# Side-chain replacements in a minibinder for a Streptomyces DUF4232 protein

The starting design was a 74-residue minibinder that rested its helix, two strands and a loop against a DUF4232 domain-containing protein from Streptomyces. All structures and effects on binding described here were computed, not measured.

Target, possibly one domain of the full protein: MRTSRIRTTAAAAATVAATLALTLSAAGGATAATGKAADVRACDGQEMSYTVLHRFPQQQGEHLLITAKNADSKPCWVTSYPSVMLGDSVNVLPHSRKDAPGGSTRITIKPGGKVYSAVNLFSDHVNTHTSESFSLAMRNEEGGTGPAAEQTSFGSDGTPSKFTWTEADVLNWNTAKPYDF

Starting binder: HPKRTLAYLKKGDVEVELFLQGERFFLILKVGGKEKRYTAPKTPKNFQDYKDSFRVLVAKFSGVNFLTIPIEEV

The site consisted mostly of two target loops. The binder's third and fourth strands met the one carrying Asp88, Val90, Asn91 and Val92, while binder Phe66 lay on the other, along Thr145, Gly146 and Pro147. The helix spanned both, covering target Met85 with Val56 and Leu57 and forming a salt bridge from Asp52 to target Arg139.

Each candidate was made from, and compared with, the working design, meaning the best one so far.

## Asp49Trp

Binder Asp49, in the helix, lay against target Val92. Replacing it with tryptophan was predicted to be damaging, and no reliable binding arrangement emerged. The site may favor an acidic side chain over a bulky aromatic one.

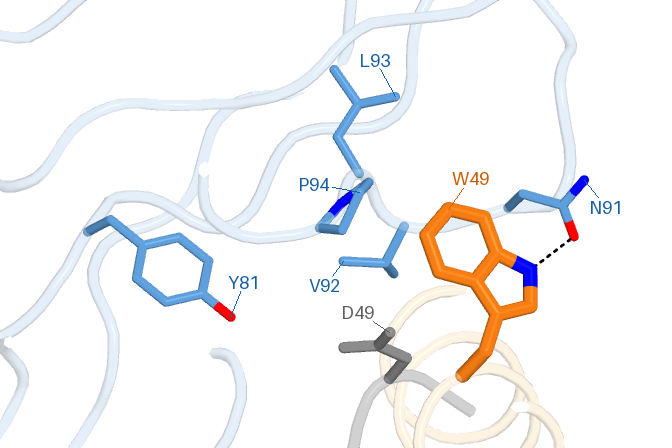
Asp49Trp near target Val92 and Pro94, with the old side chain gray, the new one orange and target residues blue. Dashes in these pictures mark polar contacts in a single prediction; the text follows the consensus of the predictions, so the two can differ.

## Thr39Asp

Thr39, on the binder's fourth strand, had no consistent contact with the target. Aspartate here was predicted to be damaging and left the binder's placement uncertain. The contacts did not explain this, although aspartate generally suits strands less well than threonine.

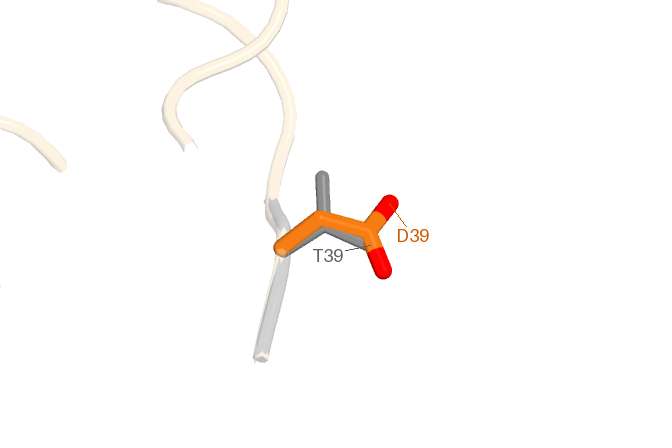
Thr39Asp overlaid on the working design's pose, with no target residue close enough to draw.

## Leu27Ala/Leu29Ala

Two leucines on the binder's third strand became alanines: Leu27 had grazed target Val90 and Asn91, and Leu29 had rested on Val90. The pair was predicted to be damaging, with no convincing complex. Shortening both may have removed hydrophobic support around Val90 or within the binder itself.

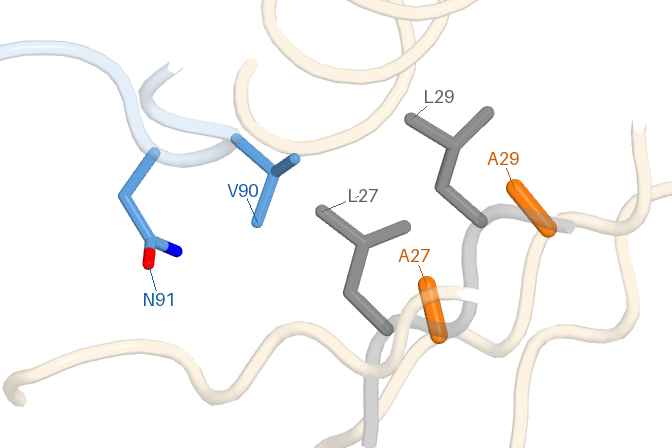
Leu27Ala/Leu29Ala overlaid on the working design's pose, beside target Val90 and Asn91.

## Tyr38Ile/Leu57Phe

This candidate changed binder Tyr38, on the fourth strand against target Val90 and Asn91, and Leu57, in the helix against target Met85 and Val90. Together the replacements were predicted to be damaging, and the binder could not be placed reliably. Phenylalanine might have crowded the hydrophobic patch, but neither replacement was tested alone.

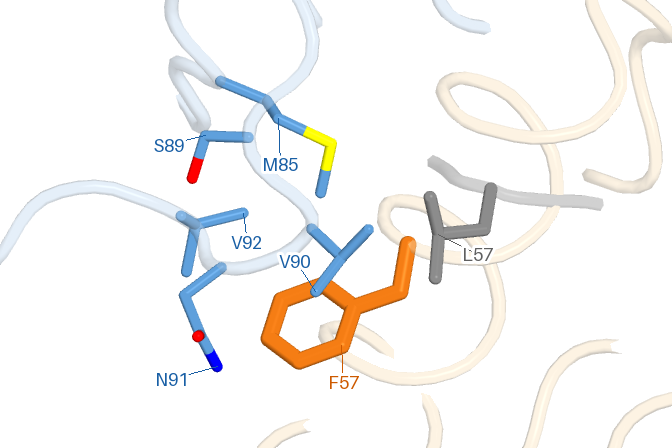
Leu57Phe overlaid on the working design's pose, near target Met85 and Val90.

## Ala59Phe

Ala59, in the binder's helix, only brushed target Ala148. Phenylalanine was predicted to be strongly advantageous. Its ring lay against both Pro147 and Ala148 of the target, probably covering nonpolar surface beyond a methyl group's reach. Ala59Phe entered the working design.

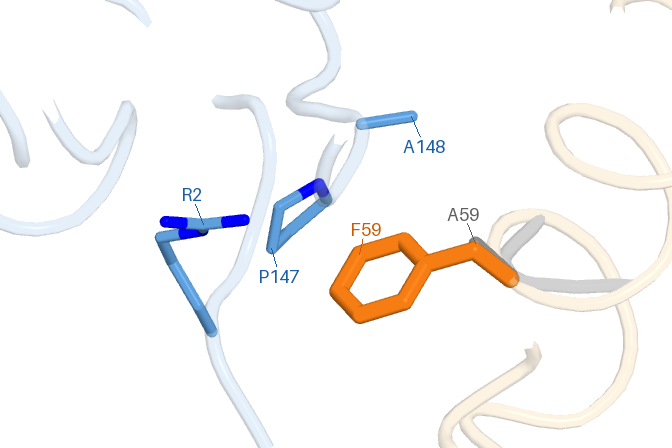
Ala59Phe with target Pro147 and Ala148.

## Asp49Met/Leu57Ile

Two binder helix residues changed together: Asp49, now just skimming target Val92, and Leu57, seated on target Met85 and Val90. The combination was predicted to be severely damaging and gave no dependable pose. Losing the acid, moving the leucine's branch closer to the helix backbone, or both could have been responsible.

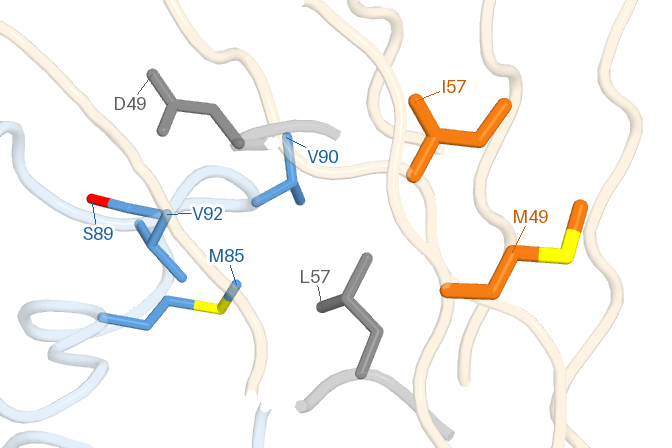
Asp49Met/Leu57Ile overlaid on the working design's pose, with target Met85, Val90 and Val92.

## Phe59Arg

Arginine replaced binder Phe59, whose ring covered target Pro147 and Ala148. This was predicted to be highly damaging, with no clear placement on the target. A flexible, charged side chain was probably a poor substitute for a ring on that nonpolar surface, and Phe59 stayed.

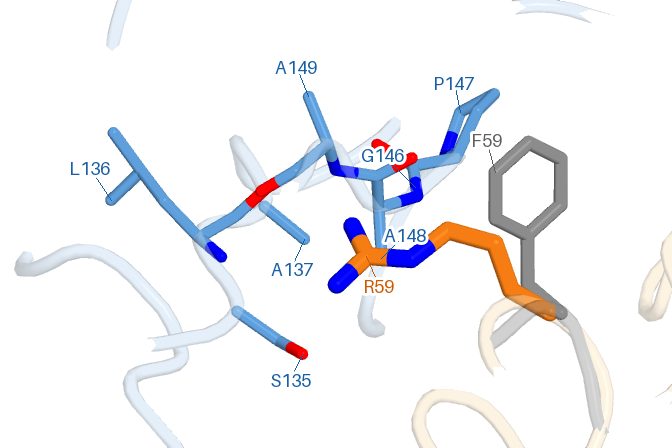
Phe59Arg overlaid on the working design's pose, near target Pro147 and Ala148.

## Asp49Glu/Phe66Pro

Binder Asp49, in light contact with target Val92, was lengthened to glutamate, while proline replaced Phe66, the loop residue lying along target Thr145, Gly146 and Pro147. The pair was predicted to be strongly advantageous, and both were carried forward.

Glu49 reached target Val92 and Pro94. Pro66 kept contact with Gly146 and Pro147, and neighboring binder Leu67 gained contacts with target Asn140, Gly144 and Gly146. Glutamate plausibly added reach while preserving charge, and proline may have shaped the loop to present Leu67, but their contributions could not be separated.

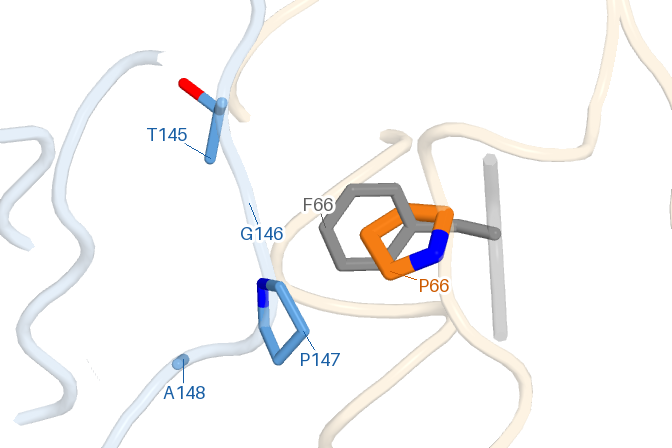
Phe66Pro beside target Thr145, Gly146, Pro147 and Ala148.

## Tyr38Ser/Ala40Ser

Serine replaced two residues on the binder's fourth strand: Tyr38, which touched target Val90 and Asn91, and Ala40, which had no regular target partner. This candidate was predicted to be severely damaging. The binder adopted a different pose, in which neither serine held a lasting contact. The pair may have disturbed how the strand packed within the binder.

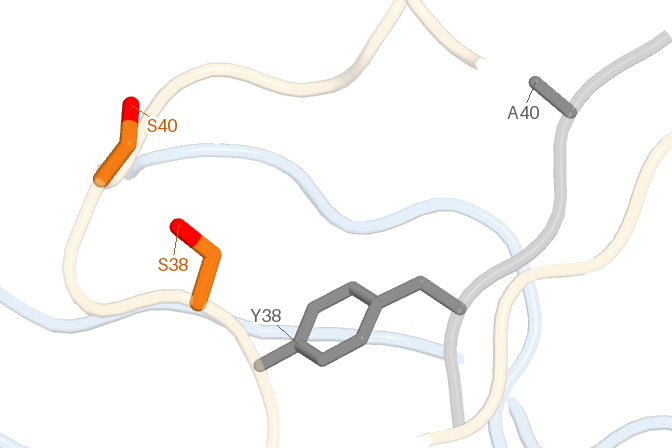
Tyr38Ser/Ala40Ser with the earlier binder overlaid on the candidate's pose and no target residue close enough to draw.

## Arg37Glu

Binder Arg37, also on the fourth strand, made no persistent target contact. Reversing its charge with glutamate was predicted to be highly damaging.

The binder shifted, with Glu37 grazing target Thr3 and Ser53 gaining a hydrogen bond to the backbone of target Val90. Binder Lys36 lost its salt bridge and backbone hydrogen bond to target Asp88, and Tyr38 lost contact with target Asn91. Negative charge beside Lys36 may have made the strand a poorer partner for Asp88.

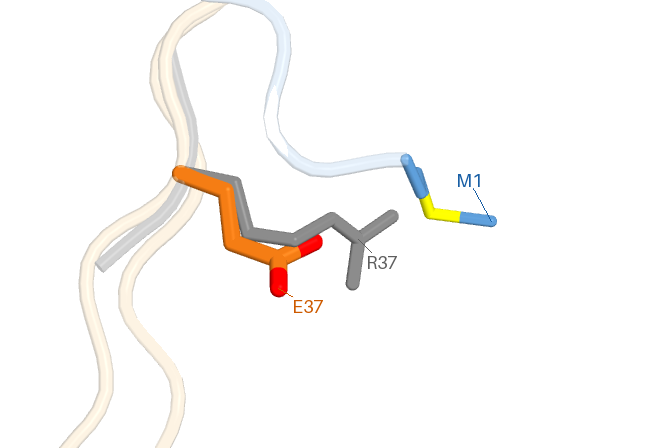
Arg37Glu near target Met1, with the earlier binder overlaid on the candidate's pose.

## Tyr38Ser

Binder Tyr38, lying against target Val90 and Asn91, became serine on its own. The replacement was predicted to be advantageous and joined the working design. Ser38 formed a hydrogen bond to Asn91, suggesting that a small polar partner suited this spot better than a large ring. The earlier result for Tyr38Ser/Ala40Ser therefore pointed to Ala40Ser, either alone or in combination with Ser38.

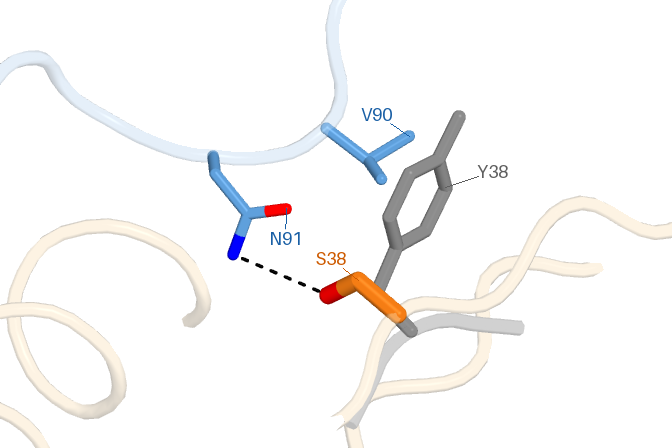
Tyr38Ser with target Val90 and Asn91.

## Leu67His

Leu67, in the binder's loop, rested on target Asn140, Gly144, Thr145 and Gly146. Histidine was predicted to be tolerated, with essentially no change. It hydrogen-bonded to Asn140 and touched Asn140 and Gly146, so the polar bond may have offset the narrower packing. The working design kept leucine.

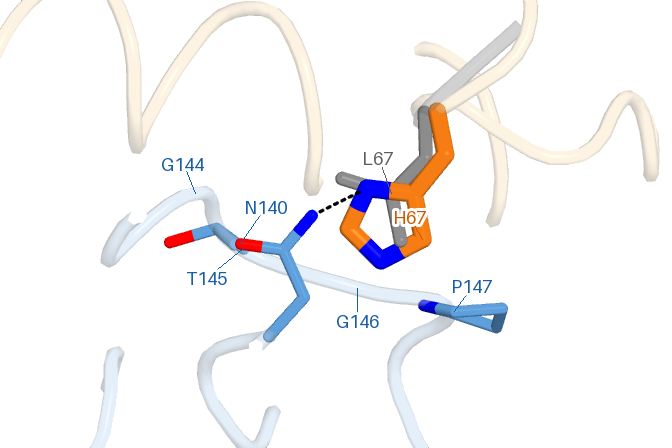
Leu67His near target Asn140 and Gly144 through Pro147, with the earlier binder overlaid on the candidate's pose.

## Lys60Arg

From the binder's helix, Lys60 hydrogen-bonded to the backbone of target Gly87 and lay against Glu150. Swapping in arginine was predicted to be neutral. Both contacts persisted, suggesting that either long, basic side chain could fill the role. Lysine was retained.

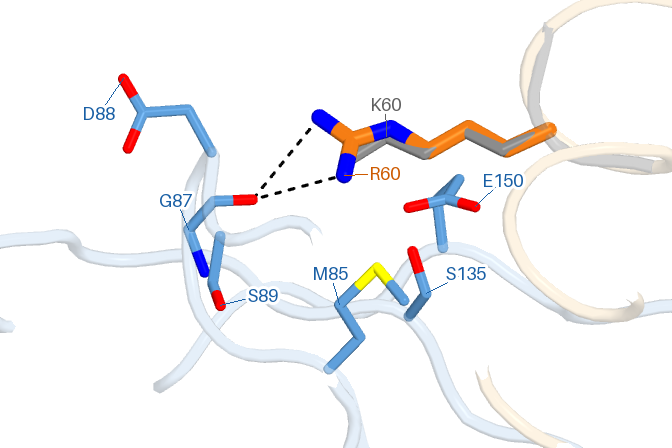
Lys60Arg with target Gly87, Asp88 and Glu150.

## Glu49Val

Valine took the place of binder Glu49, which reached from the helix to target Val92 and Pro94. The change was predicted to be severely damaging, and no trustworthy pose remained. Valine is shorter, uncharged and less comfortable in a helix. Taken with the tryptophan result, this suggested that hydrophobicity was not enough here, although no salt bridge explained the apparent preference for an acid.

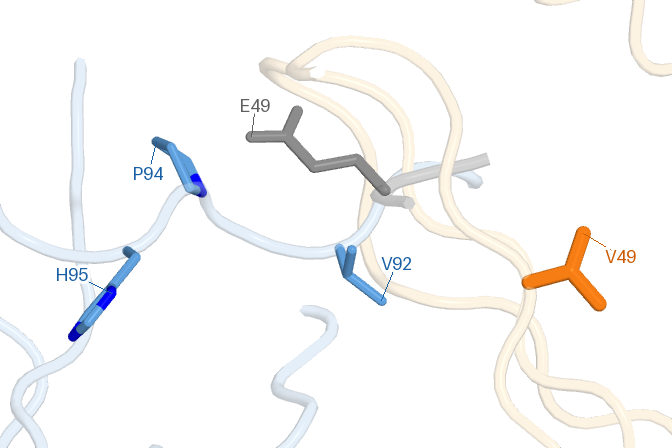
Glu49Val overlaid on the working design's pose, near target Val92, Pro94 and His95.

## Arg55Ala

Binder Arg55, a helix residue leaning on target Thr145, was trimmed to alanine. This was predicted to be tolerated without real gain, so it was not adopted. Ala55 still touched Thr145, and binder Asn65 settled against target Pro147. Arginine's charged tip apparently contributed little.

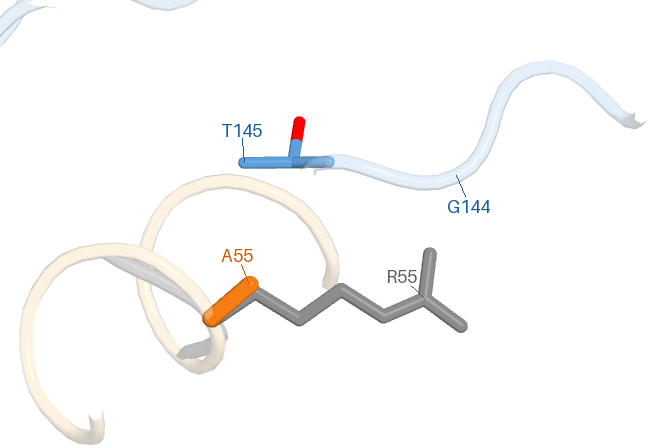
Arg55Ala beside target Gly144 and Thr145.

## Pro2Glu/Asn65Asp

Acids replaced two binder loop residues: Pro2, which had no stable target contact, and Asn65, which brushed target Pro147. The pair was predicted to be neutral, leaving the working design unchanged. Glu2 found no partner and Asp65 still only skimmed Pro147, consistent with both positions being peripheral.

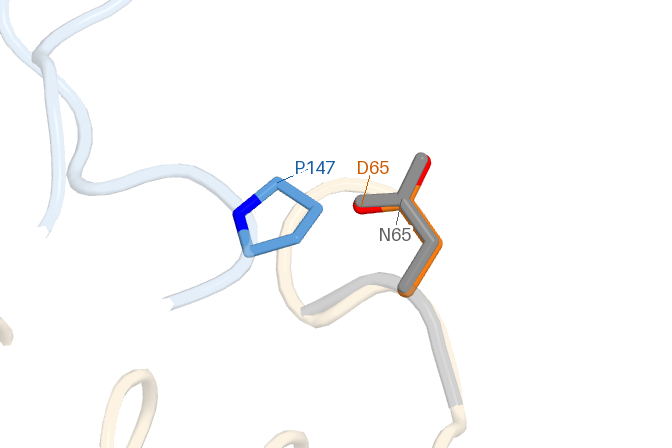
Asn65Asp beside target Pro147.

## Tyr38Ser/Asp49Glu/Ala59Phe/Phe66Pro

The best design overall carried these four replacements. Together they were predicted to be strongly advantageous over the start, and the interface was modelled with confidence.

Final binder: HPKRTLAYLKKGDVEVELFLQGERFFLILKVGGKEKRSTAPKTPKNFQEYKDSFRVLVFKFSGVNPLTIPIEEV

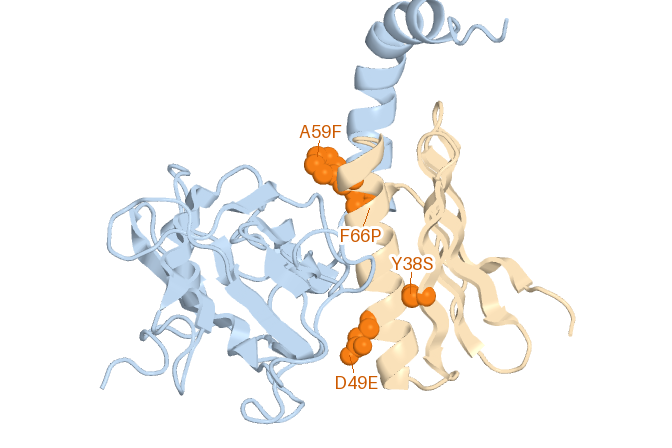
The whole final complex, with the target pale blue, the binder pale orange and side chains that differ from the start as orange spheres.

## What this target wants from a binder

The predictions favored a hydrophobic center, with binder Val56 and Leu57 over target Met85 and Leu57 also on Val90. Polar anchors surrounded it: binder Lys36 paired with target Asp88, Asp52 with Arg139 and Thr145, Ser53 with the Val92 backbone, and lysine or arginine at 60 with the Gly87 backbone. Positions 36, 52, 53 and 56 were never varied, so their importance was inferred from contacts alone.

The clearest preferences were for an aromatic ring at binder position 59, over target Pro147 and Ala148, and a small hydrogen-bonding residue at 38, facing target Asn91. Glutamate at 49 and proline at 66 were favored as a pair, with Leu67 lying along the target loop. Binder positions 2, 55, 65 and 67 accepted the alternatives tried.

The predictions argued against arginine at binder position 59, valine or tryptophan at 49, and acids at 37 or 39, even though neither of those two strand positions had held a steady target contact. Shortening Leu27 and Leu29, replacing Leu57 and putting serine at 40 also looked risky, though each was tested only as part of a double replacement.